# Mutating a minibinder against a (2Fe-2S)-binding protein

The surface that the binder covers on its target, a (2Fe-2S)-binding protein, is a patchwork of strands, loops and short helical stretches. Isoleucine, valine, leucine and proline side chains lie among polar residues and exposed backbone groups. The minibinder has 76 residues and meets this surface with three helices and their connecting loops.

Target sequence: MNIEITINGKLIKREVPVNRRLLDFLRDDLGLKGTKYGCDQGECGACSIILNDKIVTSCIILMAQIPPDSTVLTIEGKDQILQLIQEKFKEFGAAQCGACTPGVIMAATSLLHLNPKANQEEIEEGLCGVLCRCTGYTKIYDAIKEAQKQL

Starting binder: PSEEERRERRRELRRYLIEALKNRREYEVVRDFQNRQIERLERRPGSRSKAHRYNLEYYMEMMEAVEERLEEFRSQ

Folding the sequences together gives this model.
Amino acid sequence: MNIEITINGKLIKREVPVNRRLLDFLRDDLGLKGTKYGCDQGECGACSIILNDKIVTSCIILMAQIPPDSTVLTIEGKDQILQLIQEKFKEFGAAQCGACTPGVIMAATSLLHLNPKANQEEIEEGLCGVLCRCTGYTKIYDAIKEAQKQL
Amino acid sequence: PSEEERRERRRELRRYLIEALKNRREYEVVRDFQNRQIERLERRPGSRSKAHRYNLEYYMEMMEAVEERLEEFRSQ
Repeated sequence: MNIEITINGKLIKREVPVNRRLLDFLRDDLGLKGTKYGCDQGECGACSIILNDKIVTSCIILMAQIPPDSTVLTIEGKDQILQLIQEKFKEFGAAQCGACTPGVIMAATSLLHLNPKANQEEIEEGLCGVLCRCTGYTKIYDAIKEAQKQL
Repeated sequence: PSEEERRERRRELRRYLIEALKNRREYEVVRDFQNRQIERLERRPGSRSKAHRYNLEYYMEMMEAVEERLEEFRSQ
């Protein structure tokens, strides 16, 4: 099938198999390896990216499901909130594990785009879809709250 | 969104699918994948994450267009 999609601000046109997942397209077809494999069942959130301004798990979305007017933001993309969150995660040591950190960063980016003044409860809800066993959530929450001060 | 906005979106998705998918078998591949994921997601009702909800919205929106095309093939 022929697909047309904007990924990280670039219009991409490719021919792909009908069963091509968004996760595999990003990693294998485009070489954007910052989006990580996880459970492949939409449960762990490691593969999370922003599709049309909404956080989704890319491992359970086919390219065939994505209309050509769609946009994707991954961790490799340029976005003010994304860059700020990456900076604060580094500063606070909130990025201990390469497997879950990209998904957490994308969920936090989506959260702050929708609710830049999110309180603690709202931050917890925004991140509950991404399972992280290696980084204490306290550091993650502190990094997000510091990013909020600069919005 | 209004009822008219939903109808227009569905027509737009149908036009896209007609150009993107070549035959009945390709529509069946998409439908079967979507049904499998919807079933999996519904079996986990305790997962209230935004990603869970947004993934479901994507499937429901596209599913209607895919099923309409499959029904057109059956009527031939």

All structures and outcomes here are computed, so a change in binding is always a prediction and never a measurement. Each mutant is made from, and compared with, the reference: the best design so far, initially the starting binder. All mutations are in the binder.

## Mutant 1: V29Q

What happens when glutamine replaces V29 in helix 2?

Prediction: V29Q is predicted to impair binding. The valine rests against target V18, which the glutamine only grazes. A compact nonpolar side chain probably suits this neighbour better than a longer, polar one.

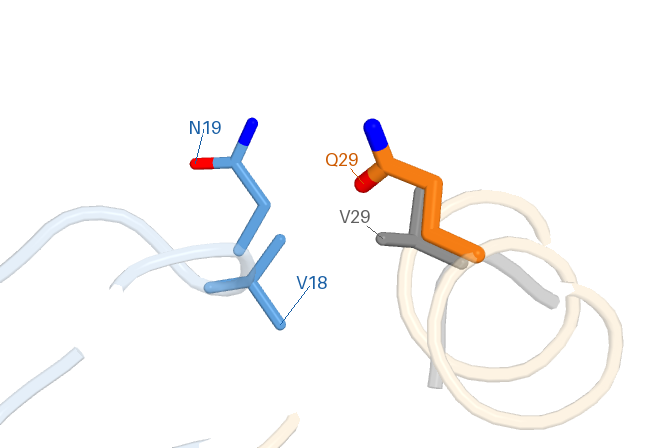
V29Q beside target V18 and N19, with the old side chain gray, the new one orange and target residues blue. These views use one predicted model apiece and draw its polar contacts as dashes; the text counts only contacts that most of the models share.

## Mutant 2: E26Y

How does tyrosine fare in place of E26 in helix 2?

Prediction: E26Y comes out far behind. The glutamate lies against target V18, but the mutant cannot be placed reliably on the target, so its contacts offer no explanation.

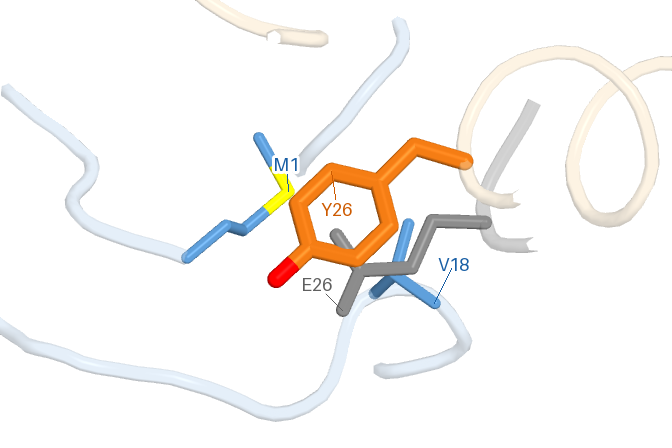
E26Y with target M1 and V18.

## Mutant 3: F33R

What follows from exchanging F33, in helix 2, for arginine?

Prediction: F33R is expected to impair binding severely. The phenylalanine ring covers target I60 and L62, while the mutant has no dependable bound structure. A charged, flexible side chain is likely a poor partner for those hydrophobic residues.

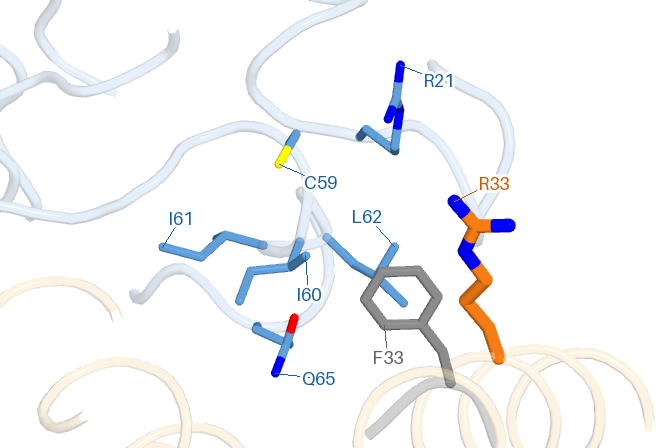
F33R near target R21, I60, I61 and L62.

## Mutant 4: L21D

What does aspartate do at position 21, in the loop after helix 1?

Prediction: L21D falls far behind the reference. Leucine touches target M1, and with aspartate the binder's placement becomes uncertain. The mutation presumably trades a nonpolar contact for a charge that is costly to shield from water.

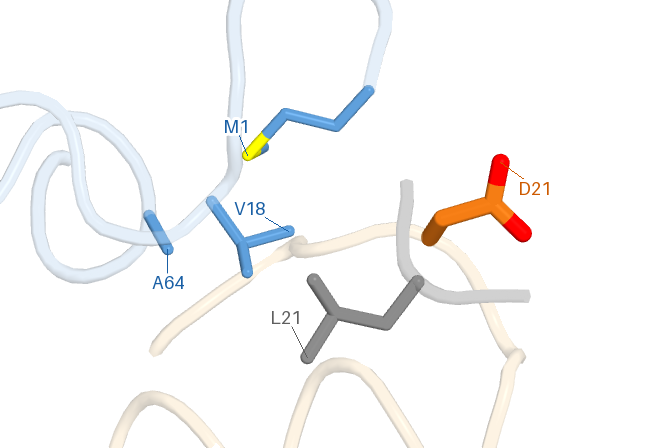
L21D with target M1, V18 and A64.

## Mutant 5: N55R

How does the design respond to arginine at N55 in helix 3?

Prediction: N55R greatly impairs modelled binding. Asparagine fits against target V56 and I60 and hydrogen bonds to both the backbone and the side chain of target T57. No trustworthy pose emerges for the mutant, but arginine may be too long to reproduce that arrangement.

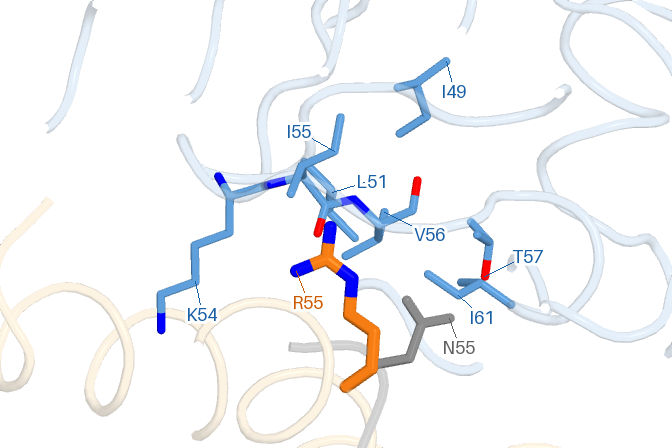
N55R laid onto the earlier design's pose, near target I55, V56, T57 and I61.

## Mutant 6: R9E

What is the effect of reversing the charge of R9 in helix 1?

Prediction: R9E comes out behind. Arginine only brushes target P67, and glutamate makes no lasting contact. Elsewhere, binder V29 gains target N19, while binder L41, Y54 and N55 lose their packing against target I60, I55 and V56, respectively. The cost may therefore be indirect.

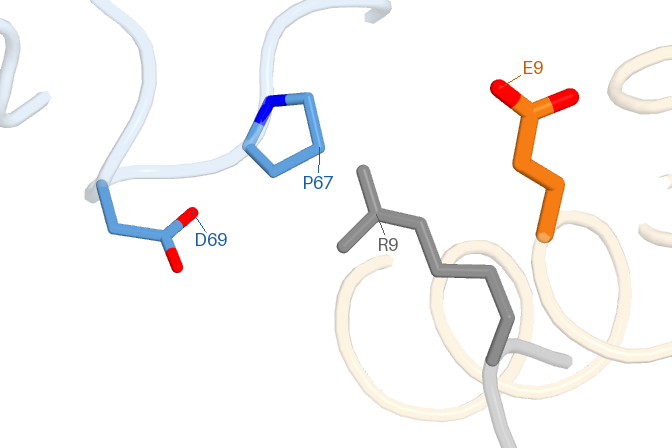
R9E with target P67 and D69.

## Mutant 7: Y54R

What changes when Y54 in helix 3 becomes arginine?

Prediction: Y54R leaves predicted binding about the same and is not kept. Tyrosine leans on target K54 and I55, whereas arginine finds no steady partner. Binder H52 picks up target G129, but binder A51 loses target V56 and binder N55 loses its hydrogen bonds to target T57. The contacts do not explain why these losses cost so little.

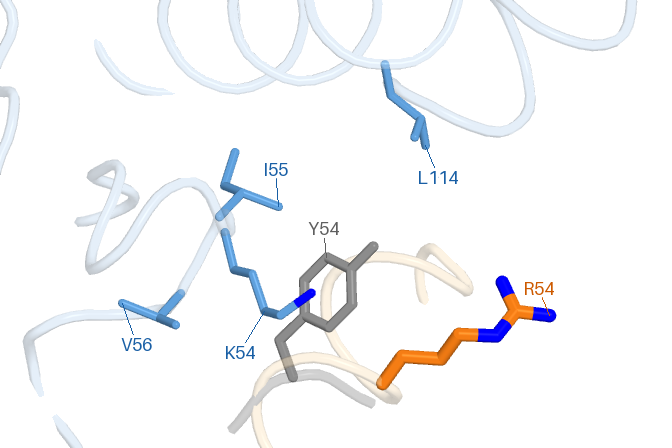
Y54R near target K54, I55, V56 and L114.

## Mutant 8: Q37H

How does histidine compare with Q37 in helix 2?

Prediction: Q37H is predicted to improve binding, and this mutant becomes the reference. Both side chains contact target I60. Around them, binder V29 gains target N19, binder F33 gains target R21, and binder Q34 forms a hydrogen bond to target Q65. Binder L13, R44 and Y59 give up packing against target P67, E43 and Q65, respectively. The flat, less flexible ring may seat helix 2 more favorably.

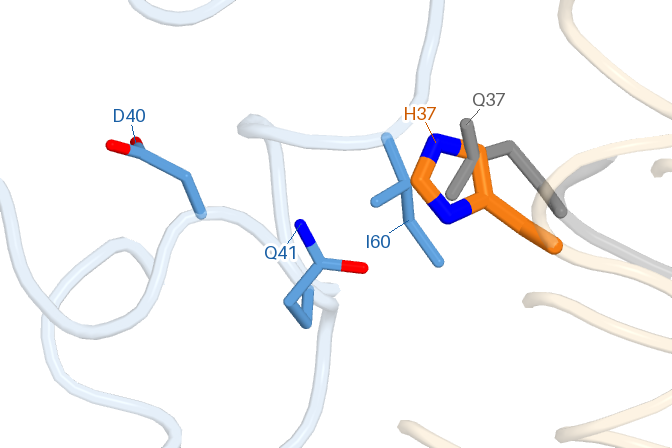
Q37H beside target D40, Q41 and I60.

## Mutant 9: Y59H

With Q37H in place, what does histidine do at Y59 in helix 3?

Prediction: Y59H comes out ahead, so the reference now carries Q37H+Y59H. Histidine keeps the tyrosine's hydrogen bond to the backbone of target I60, stops packing against that residue and adds a hydrogen bond to target Q65. The smaller ring, with its two nitrogens, seems well suited to bridging these polar groups. Meanwhile binder R44 regains packing with target E43, binder R40 loses contacts with target E43 and the Q41 backbone, and binder E57 loses its salt bridge to target K54.

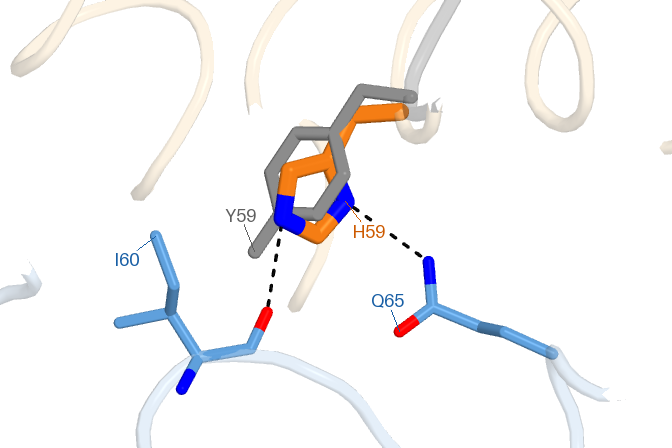
Y59H with target I60 and Q65.

## Mutant 10: N55K

What happens with lysine at position 55 of helix 3?

Prediction: N55K is predicted to impair binding sharply. The asparagine's contacts with target V56, T57 and I60 disappear, and lysine instead meets target G42 and E43, hydrogen bonding to the G42 backbone. The whole binder shifts, and its Y16 loses hydrogen bonds to the target backbone at A64 and I66. New packing around target A64 and Q65 apparently cannot compensate.

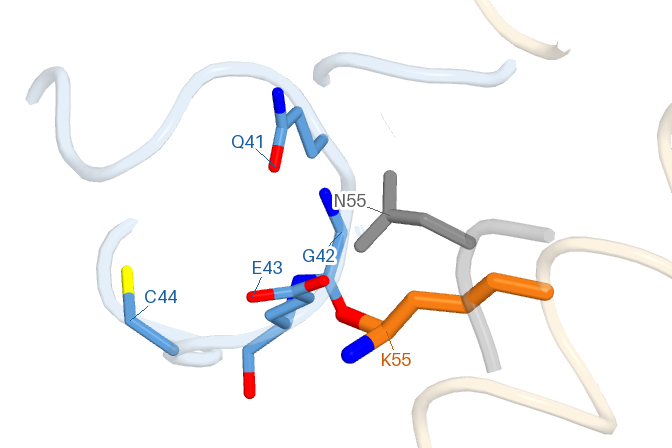
N55K near target Q41, G42, E43 and C44, with the old binder laid onto the new pose.

## Mutant 11: Y16F

What comes of removing the hydroxyl from Y16 in helix 1, leaving phenylalanine?

Prediction: Y16F finishes about level, and the reference keeps tyrosine. In the reference, Y16 lies across target A64, I66, P67 and P68 and hydrogen bonds to the backbone of the first two. Phenylalanine loses those bonds but retains the packing and adds target Q65, suggesting that the ring matters more than the hydroxyl.

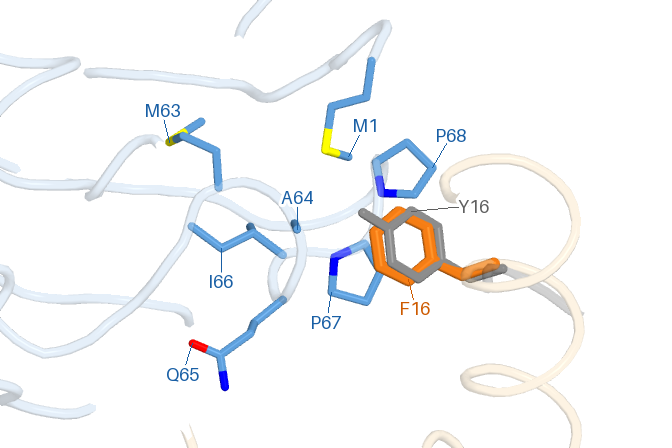
Y16F against target A64, Q65, I66, P67 and P68.

## Mutant 12: N55L

How does leucine, similar in size but nonpolar, fare in place of N55?

Prediction: N55L ends up behind the reference. Leucine still touches target V56 and I60 and adds I61, but its side chain cannot hydrogen bond to target T57. Neighbouring packing rearranges, and binder Q34 loses its hydrogen bond to target Q65. Matching the size seems to preserve only part of what asparagine offers.

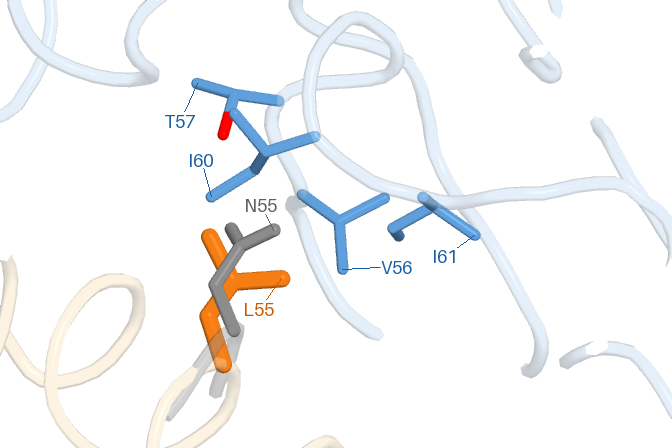
N55L with target V56, T57, I60 and I61.

## Mutant 13: L21N

What does uncharged asparagine do in place of loop residue L21?

Prediction: With L21N, computed binding is much impaired. Leucine's packing against target M1 gives way to glancing contacts with target M1, V18 and A64. Binder Y16 also loses hold of target A64, and binder Q34 loses its hydrogen bond to target Q65. Since aspartate and asparagine both fare badly, the missing hydrophobic side chain is a likelier cause than charge alone.

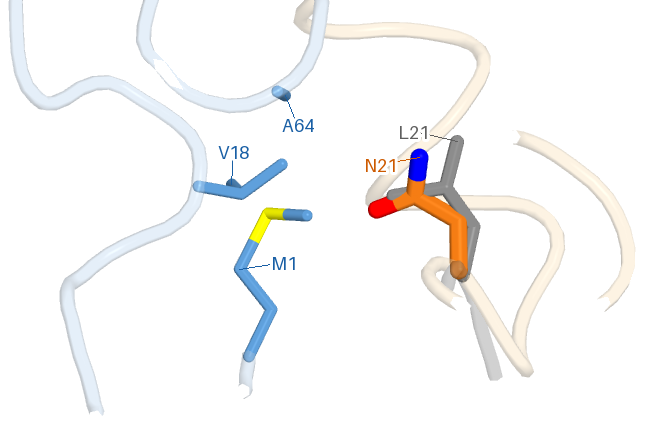
L21N near target M1, V18 and A64.

## Mutant 14: E26Y

How does E26Y behave in a binder carrying Q37H+Y59H?

Prediction: E26Y comes out behind here too, by a smaller margin than before. Tyrosine touches target V18 as glutamate does, while the hydrogen bond from binder Q34 to target Q65 is lost. The bulkier ring gains no new partner, though the local contacts do not show why glutamate is preferred.

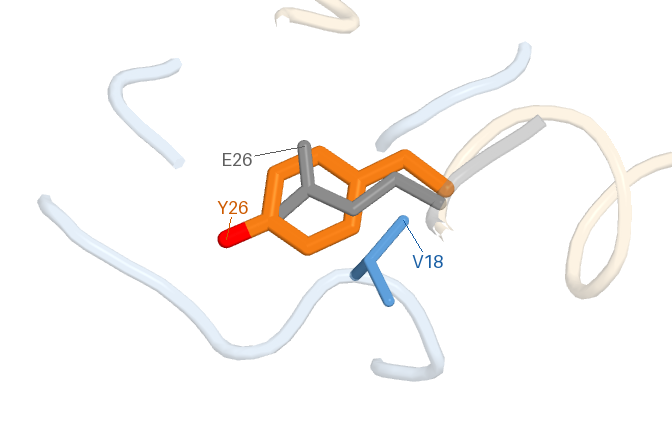
E26Y beside target V18.

## Mutant 15: Y16N

What if Y16 in helix 1 becomes a small, polar asparagine?

Prediction: Y16N is predicted to impair binding heavily. Of the tyrosine's target partners only P68 remains, and both backbone hydrogen bonds vanish. Binder R40 gains a hydrogen bond to the backbone of target Q41, while binder A51 loses target V56. Asparagine appears too short to span the surface that the ring covers.

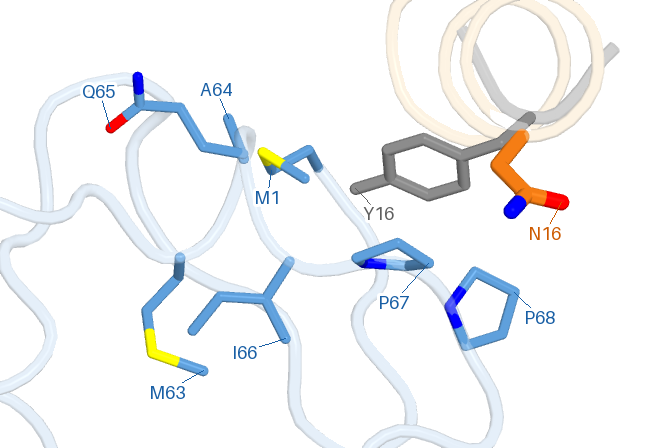
Y16N with target A64, I66, P67 and P68.

## Mutant 16: Y16G

What is the result of glycine, with no side chain, at position 16?

Prediction: Y16G trails the reference by a wide margin. The tyrosine's contacts shrink to a faint touch on target P68, although binder L13 now reaches target P67. Losing the ring is the probable cause, and glycine may also loosen the helix.

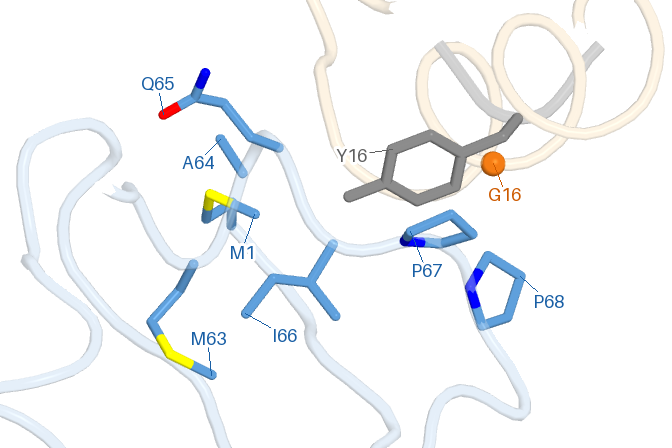
Y16G near target A64, I66, P67 and P68.

## Mutant 17: S49Q

How does glutamine compare with S49, in the loop before helix 3?

Prediction: S49Q makes little difference to predicted binding and is not carried forward. Serine touches target C128, whereas glutamine has no consistent contact. Binder R44 and R48 gain hydrogen bonds to the target backbone from Q41 to E43, and binder A51 leaves target I55 and V56. These changes may roughly cancel.

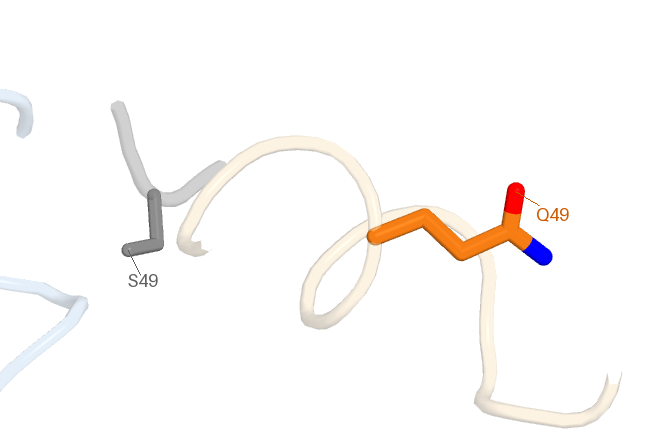
S49Q, with the old binder laid onto the new pose.

## Mutant 18: N55R

What does N55R do alongside Q37H+Y59H?

Prediction: N55R again comes out far behind. Arginine rests against target T57 without the asparagine's hydrogen bonds or its packing against target V56 and I60. Binder A51 loses target I55 and V56, and binder Y54 also loses target I55. The long, charged side chain plausibly pushes this part of helix 3 away from the target strand.

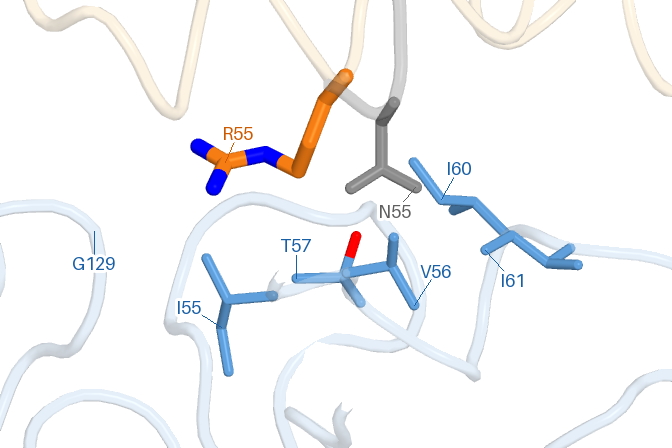
N55R among target I55, V56, T57, I60 and I61.

## The final design

The best design is Q37H+Y59H. It comes out far ahead of the starting binder in the prediction, and its interface is modelled with confidence.

Final sequence: PSEEERRERRRELRRYLIEALKNRREYEVVRDFQNRHIERLERRPGSRSKAHRYNLEYHMEMMEAVEERLEEFRSQ

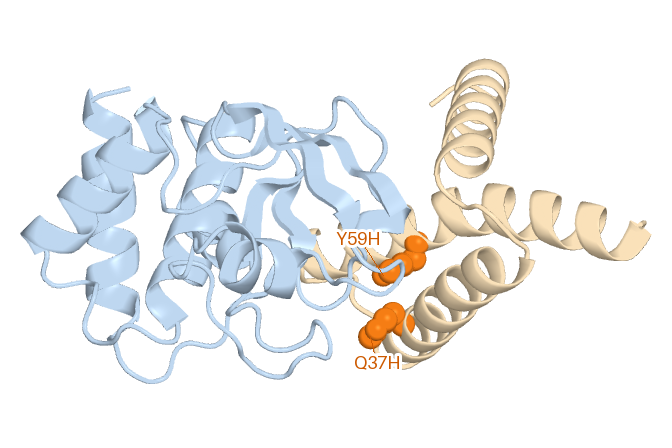
The whole final complex, with the target pale blue, the binder pale orange and the Q37H+Y59H side chains as orange spheres.

## What this target wants from a binder

The predictions favor a binder that surrounds target I60, using F33, H37, L41 and N55 for packing and H59 for a hydrogen bond to its backbone. Histidine is preferred over the starting residue at both 37 and 59. Nearby, target Q65 forms hydrogen bonds with binder Q34, Y58 and H59.

Hydrophobic contacts appear to carry much of the interface. The predictions favor an aromatic ring at binder position 16, either tyrosine or phenylalanine, across target A64 to P68. They also favor leucine at 21 against target M1, valine at 29 against target V18, and phenylalanine at 33 over target I60 to L62. At binder position 55, compact, polar asparagine facing target T57 beats every replacement tried.

The binder changes to avoid, by these predictions, are long positive side chains at 55, small residues at 16, aspartate or asparagine at 21, and arginine at 33. E26Y is disfavored in both backgrounds, and R9E, V29Q and N55L also come out behind. Binder positions 49 and 54 look more tolerant, though each judgment rests on a single mutation.